# Substitutions in a minibinder against a DNA primase/polymerase domain

Our target was the DNA primase/polymerase bifunctional N-terminal domain-containing protein.

Target sequence: MRSRTAWVRCDGKRPITLAGAPASSTDPGTWSGWSQVRRASAGDGFGTMLGDGLGCWDLDHFDDQGARAFIDRIDEPIIFAERSVSGHGFHIFVRTDEAPGRRTGNIEFYSRHRFIRVTGDQFV

Starting binder: MYADLSPAERYRRFVAILSRLAGRRMSAEEQLLWFEFLEGWRTEEGEEALYRLLEAAEAEEEQ

Here is the predicted structure of the unmutated complex.
């Protein structure tokens, strides 16, 4: 079993390396494993880079009932769902092939080349 | 049985299974560790294996 090596620290929504340098959503050399990221103190948070089978639905301005109804209709395998850092949105991580990002109103979907700040505030 | 579940139902069951195996409600840090770990269990086979472990544990609890 292998862990992902696509984790990074961040300052707000700006991804950074363990040493505090800019990280890139298209340069895996700037990414780390979860064990390294959780022990590091650079920045004020952490997140993950999308791709290689990991995508994310990014819901903005949803309440819990609306988010749950959306989740109930998702066709992709769901890995993890959380509230966003603002408290007014949700991230729903799914297994999916890479494709260009898309947006419809308050709903965005990304499956590559994108940083998502992760809160761990699990939503079920 | 597992194959009949929607993705949302599978997700809720995974959370329940992991909490049962841990024997408590998991903290946010533990949930993120399991998020990383679940990459190895995202296959239907891996998910069904976890589901079967929960079923076996429930059966032993009823002894």
């Amino acid at each position: 079993m292998r862990s992902r090596t696509a984790w990074v620290r961040c300052d707000g929504k700006r991804p950074i390396t363990l040493a505090g340098a800019p990280a890139s959503s298209t340069d895996p050399g700037t990414w780390s494993g979860w064990s390294q990221v959780r022990r590091a103190s650079a920045g004020d948070g952490f997140g993950t880079m999308l791709g290689d089978g990991l995508g994310c639905w990014d819901l903005d301005h949803f309440d819990d009932q609306g988010a749950r109804a959306f989740i109930d209709r998702i066709d992709e395998p769901i890995i993890f769902a959380e509230r966003s850092v603002s408290g007014h949105g949700f991230h729903i991580f799914v297994r999916t092939d890479e494709a260009p990002g898309r947006r419809t109103g308050n709903i965005e979907f990304y499956s590559r080349h994108r940083f998502i700040r992760v809160t761990g505030d699990q939503f079920v | 049985m597992y194959a009949d579940l929607s993705p949302a139902e599978r997700y809720r069951r995974f959370v329940a299974i992991l909490s049962r195996l841990a024997g408590r409600r998991m903290s946010a840090e533990e949930q993120l560790l399991w998020f990383e770990f679940l990459e190895g269990w995202r296959t239907e086979e891996g998910e069904e294996a976890l589901y079967r472990l929960l079923e076996a544990a429930e059966a032993e609890e009823e002894q």

Every structure and binding outcome here was predicted, with no experimental measurement behind it.

## F to M at position 35

We begin with binder F35, where M appeared highly detrimental to predicted binding. The ring had nestled among target W7, L54, I79, F80 and F93. The variant had no reliable pose, but a flexible chain presumably filled this hydrophobic pocket poorly.

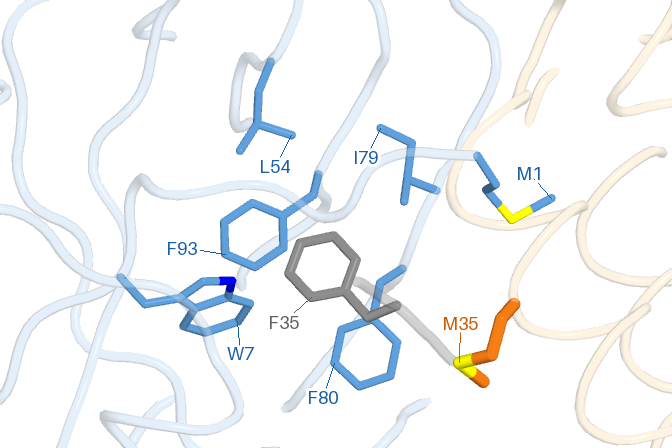
F (gray) to M (orange) at position 35, overlaid on the earlier pose, with target W7, F80 and F93 in blue. Throughout, dashed lines are the polar contacts of just the one model drawn; only those that persist from model to model count as bonds in the text.

## L to Q at position 32

In silico, affinity with Q at position 32 declined sharply relative to the template, our best design so far. L32 had touched target W34, F46 and G120. A polar amide probably suited that surface badly, and no convincing complex emerged.

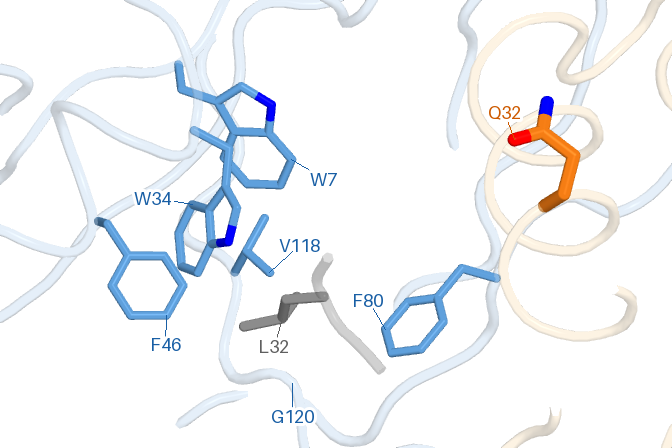
L to Q at position 32, overlaid on the earlier pose near target W34, F46 and G120.

## F to Y at position 35

The predicted effect of Y at position 35 was much weaker binding, with no dependable pose. Y adds only a hydroxyl, so the pocket may have lacked either room or a hydrogen-bond partner for it.

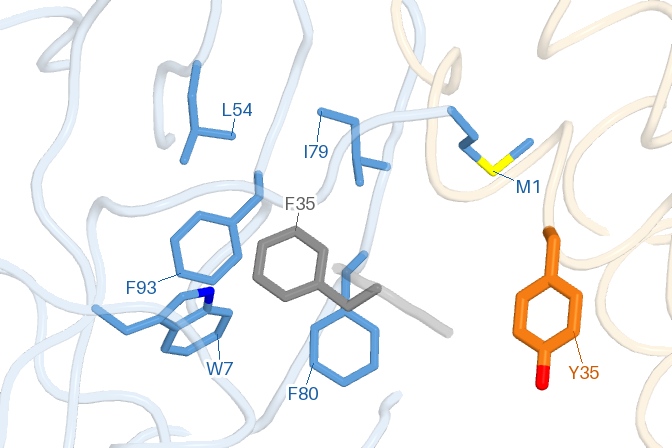
F to Y at position 35, overlaid on the earlier pose near target W7, I79 and F93.

## L to H at position 32

For modelled binding, H at position 32 was a large step backward. The binder could not be placed confidently. Like Q, H may have been too polar to replace L against target W34 and F46.

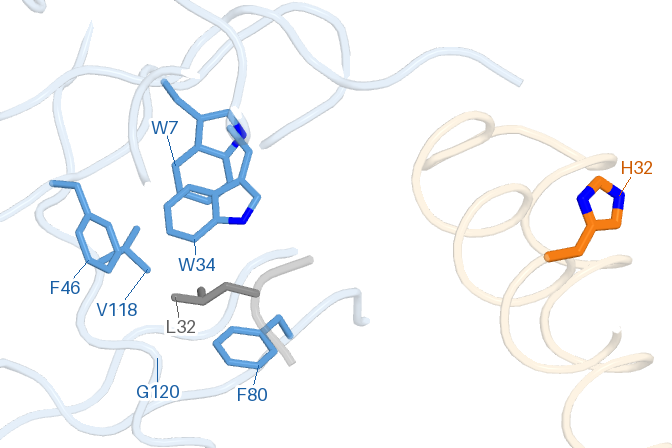
L to H at position 32, overlaid on the earlier pose near target W34 and F46.

## E to L at position 39

With L at position 39, predicted engagement intensified, and this design became the template. E39 had formed a salt bridge with target R4. L still touched R4 and also reached target L54 and I79, suggesting that hydrophobic packing was worth more here than the charge pair. Binder E36 also gained hydrogen bonds to target W7 and the R4 backbone.

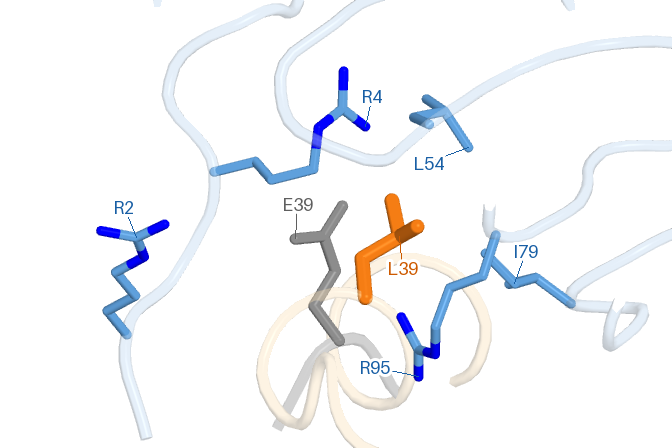
E to L at position 39, with target R4, L54 and I79.

## Q to L at position 31

L at position 31 appeared inconsequential for predicted binding, so the template stayed. It kept Q31's contact with target Q122 and added target F80, but that extra packing apparently bought little.

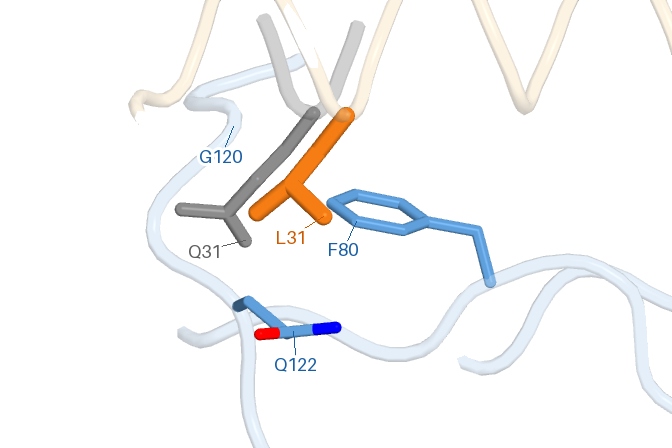
Q to L at position 31, with target F80 and Q122.

## P to V at position 7

In silico, affinity fell steeply with V at position 7. P7 had rested against target D75, E76 and I78. No trustworthy pose remained to inspect, but the rigid ring may have helped shape the start of the binder's first helix.

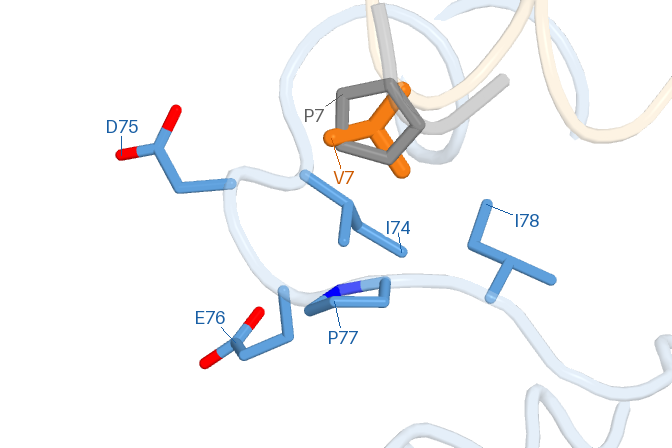
P to V at position 7, with target D75, E76 and I78.

## Q to R at position 31

The expected effect of R at position 31 was stronger binding, and the substitution was carried forward. Like L, it touched target F80 as well as Q122, but it also hydrogen-bonded to Q122. Binder Y11 regained a bond to that residue too. These polar links plausibly supplied what L could not.

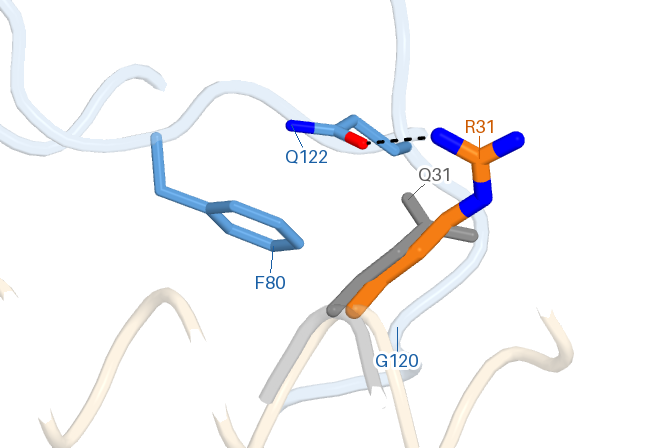
Q to R at position 31, with target F80 and Q122.

## E to D at position 36

For computed binding, D at position 36 was an improvement, and it joined the template. E36 had touched target W34 and hydrogen-bonded to the target's R4 backbone. D kept W34 and instead bonded to and packed against target W7. The same charge on a shorter chain seemed to fit better.

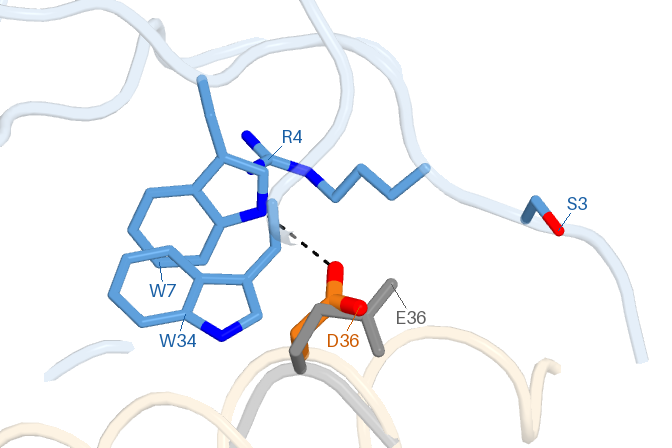
E to D at position 36, with target R4, W7 and W34.

## F to I at position 35

With I at position 35, predicted engagement faded badly. It kept target W7 and F80 and picked up G120, but lost I79 and F93. Recall M and Y: together, these designs suggested a pocket suited to a flat, nonpolar ring.

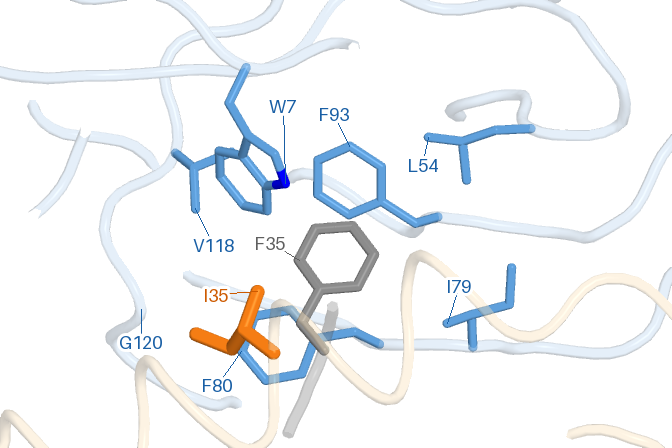
F to I at position 35, with target W7, I79, F80 and F93.

## E to G at position 47

G at position 47 appeared detrimental to predicted binding. E47's salt bridge with target R95 vanished, and G made no lasting contact. G may also have loosened the binder's third helix.

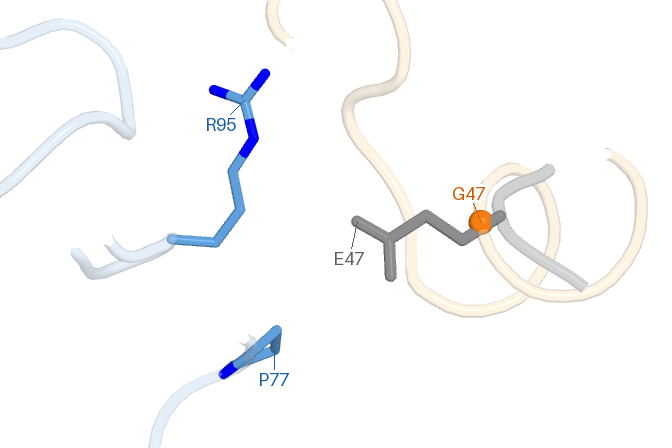
E to G at position 47, with target P77 and R95.

## L to R at position 21

In silico, affinity declined with R at position 21. Neither side chain touched the target consistently from this spot on the first helix, so the contacts did not explain the loss.

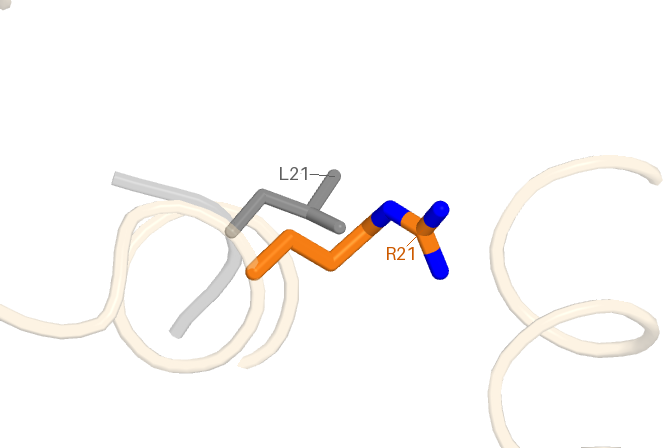
L to R at position 21, with no target residue close enough to draw.

## L to A at position 32

The predicted effect of A at position 32 was far weaker binding. In this template, L32 reached target W34, F80, V118 and G120, whereas A reached only W34. Being nonpolar was apparently insufficient without the bulk to fill the site.

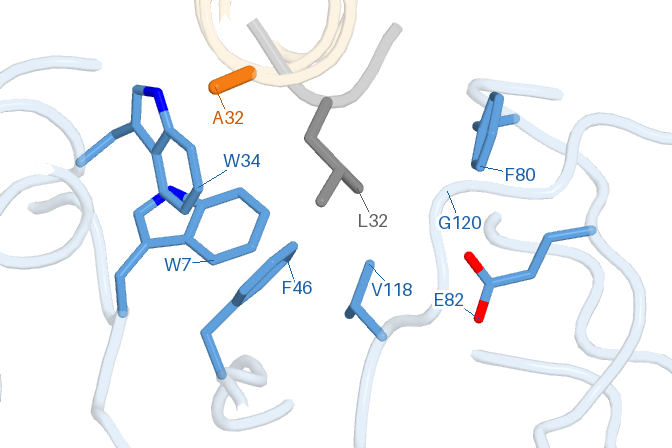
L to A at position 32, with target W34, F80, V118 and G120.

## L to D at position 38

For modelled binding, D at position 38 was a major step backward, leaving no credible pose. Notice that L38 had only grazed target I79 and R95. A charge beside the hydrophobic patch, or a destabilized second helix in the binder, might have been responsible.

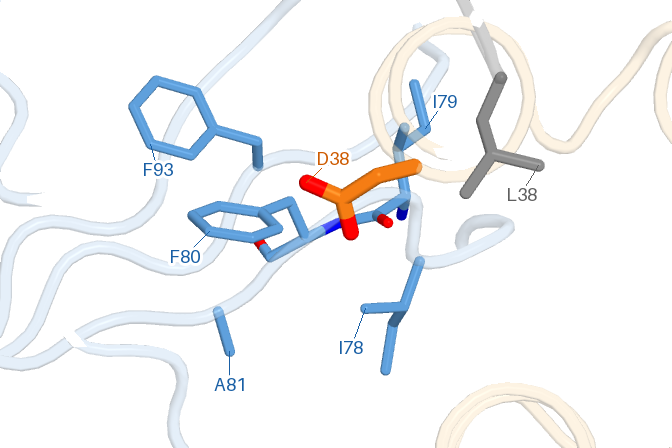
L to D at position 38, overlaid on the earlier pose near target I79, F80 and F93.

## D to Y at position 36

With Y at position 36, predicted engagement dropped greatly. Y still touched target W34 and found a hydrogen bond to target S3, but gave up D's bond and packing with target W7. The ring was probably too bulky to sit as D had.

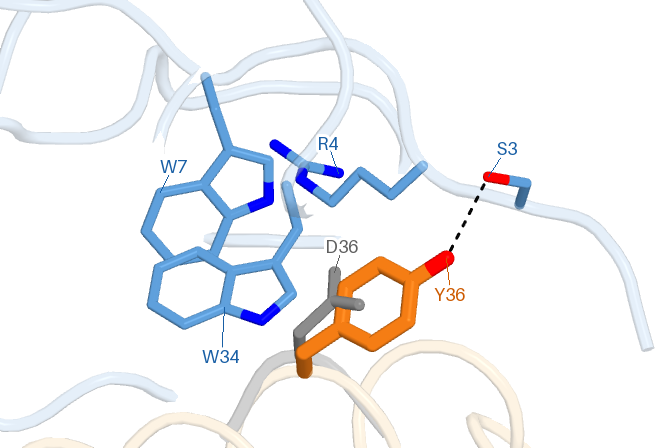
D to Y at position 36, with target S3, W7 and W34.

## G to E at position 40

E at position 40 appeared harmful to computed binding. G40 had hydrogen-bonded to target R2, backbone to backbone. E instead touched target S3 and bonded to the backbone of S3 and R4. Having no side chain may have let the target's N-terminal segment lie more favorably.

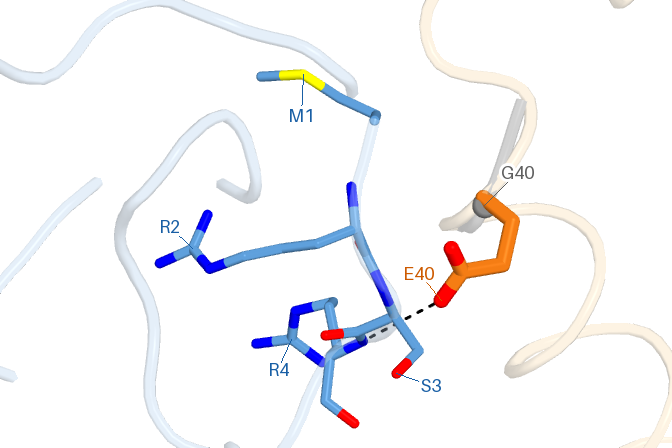
G to E at position 40, with target R2, S3 and R4.

## Y to Q at position 11

In silico, affinity plunged with Q at position 11, and the binder's placement became uncertain. Y11 had lain against target I78 through A81 and V124, hydrogen-bonding to target Q122 and the backbone of A81 and F123. Q can form hydrogen bonds too, but presumably lacked the ring's reach and surface.

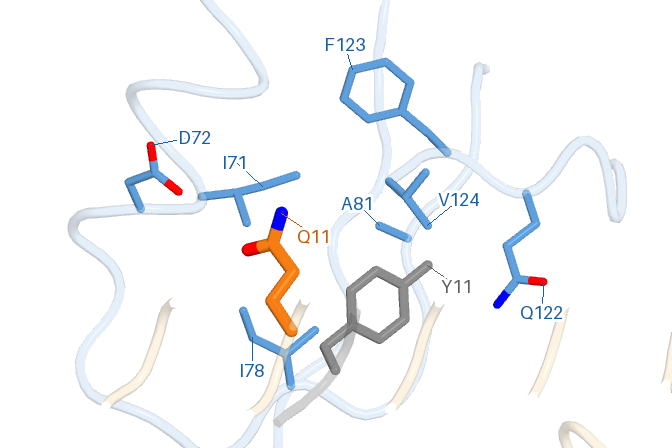
Y to Q at position 11, overlaid on the earlier pose near target I78, A81, Q122 and F123.

## L to F at position 32

The expected effect of F at position 32 was much weaker binding. The ring kept target W34, V118 and G120 and added F46 and T119, but lost F80. Binder A28, E29 and D36 also lost packing, hinting that the larger side chain displaced its neighbors.

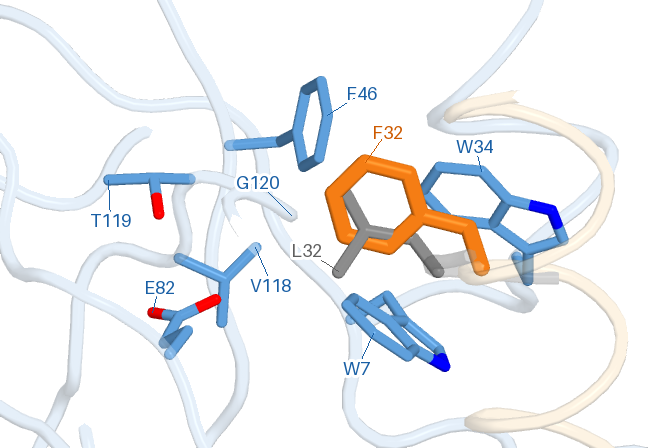
L to F at position 32, with target W34, F46, V118 and T119.

## L to F at position 39

For predicted binding, F at position 39 was a step backward. It retained target R4, L54 and I79 and added G53, but its backbone no longer hydrogen-bonded to target R95. The extra bulk may have shifted the end of the binder's second helix.

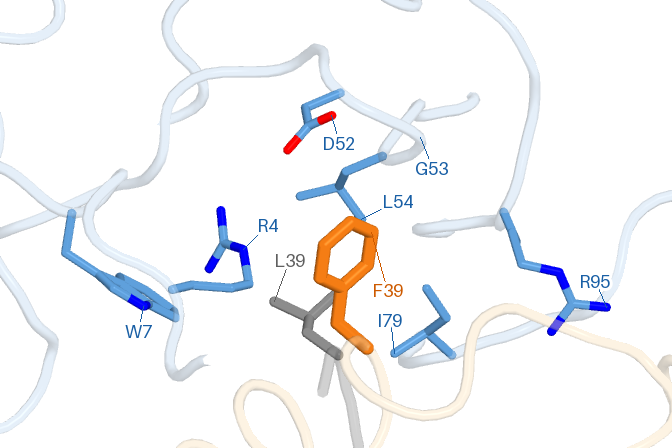
L to F at position 39, with target R4, G53, L54, I79 and R95.

## The resulting design and the target's preferences

So, where did we end up? The best design combined E to L at position 39, Q to R at position 31 and E to D at position 36, and was predicted to bind far better than the start.

Final binder: MYADLSPAERYRRFVAILSRLAGRRMSAEERLLWFDFLLGWRTEEGEEALYRLLEAAEAEEEQ

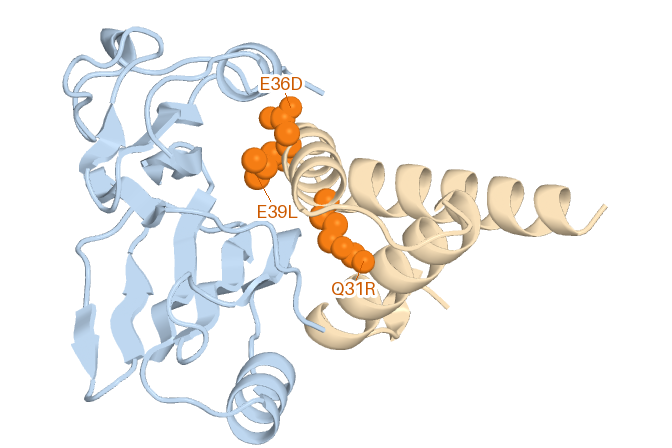
The whole final complex, with the target pale blue, the binder pale orange and the side chains that differ from the start as orange spheres.

The predictions favored closely fitted hydrophobic side chains on the binder's second helix: F35 in the pocket of target W7, I79, F80 and F93, L32 against target W34, and L39 against target L54 and I79. Around them, they favored a long hydrogen-bond donor, R31, for target Q122, and a short acid, D36, for target W7. Elsewhere on the binder, they favored keeping the rigid P7, the ring and hydroxyl of Y11, the tiny G40 beside the target's N terminus, and the acidic E47 opposite target R95.

They argued against polar, smaller or bulkier replacements at binder position 32, against even close relatives of F at 35, and against aromatic rings at 36 and 39. They also disfavored putting a charge in place of binder L21 or L38, however little those residues touched the target.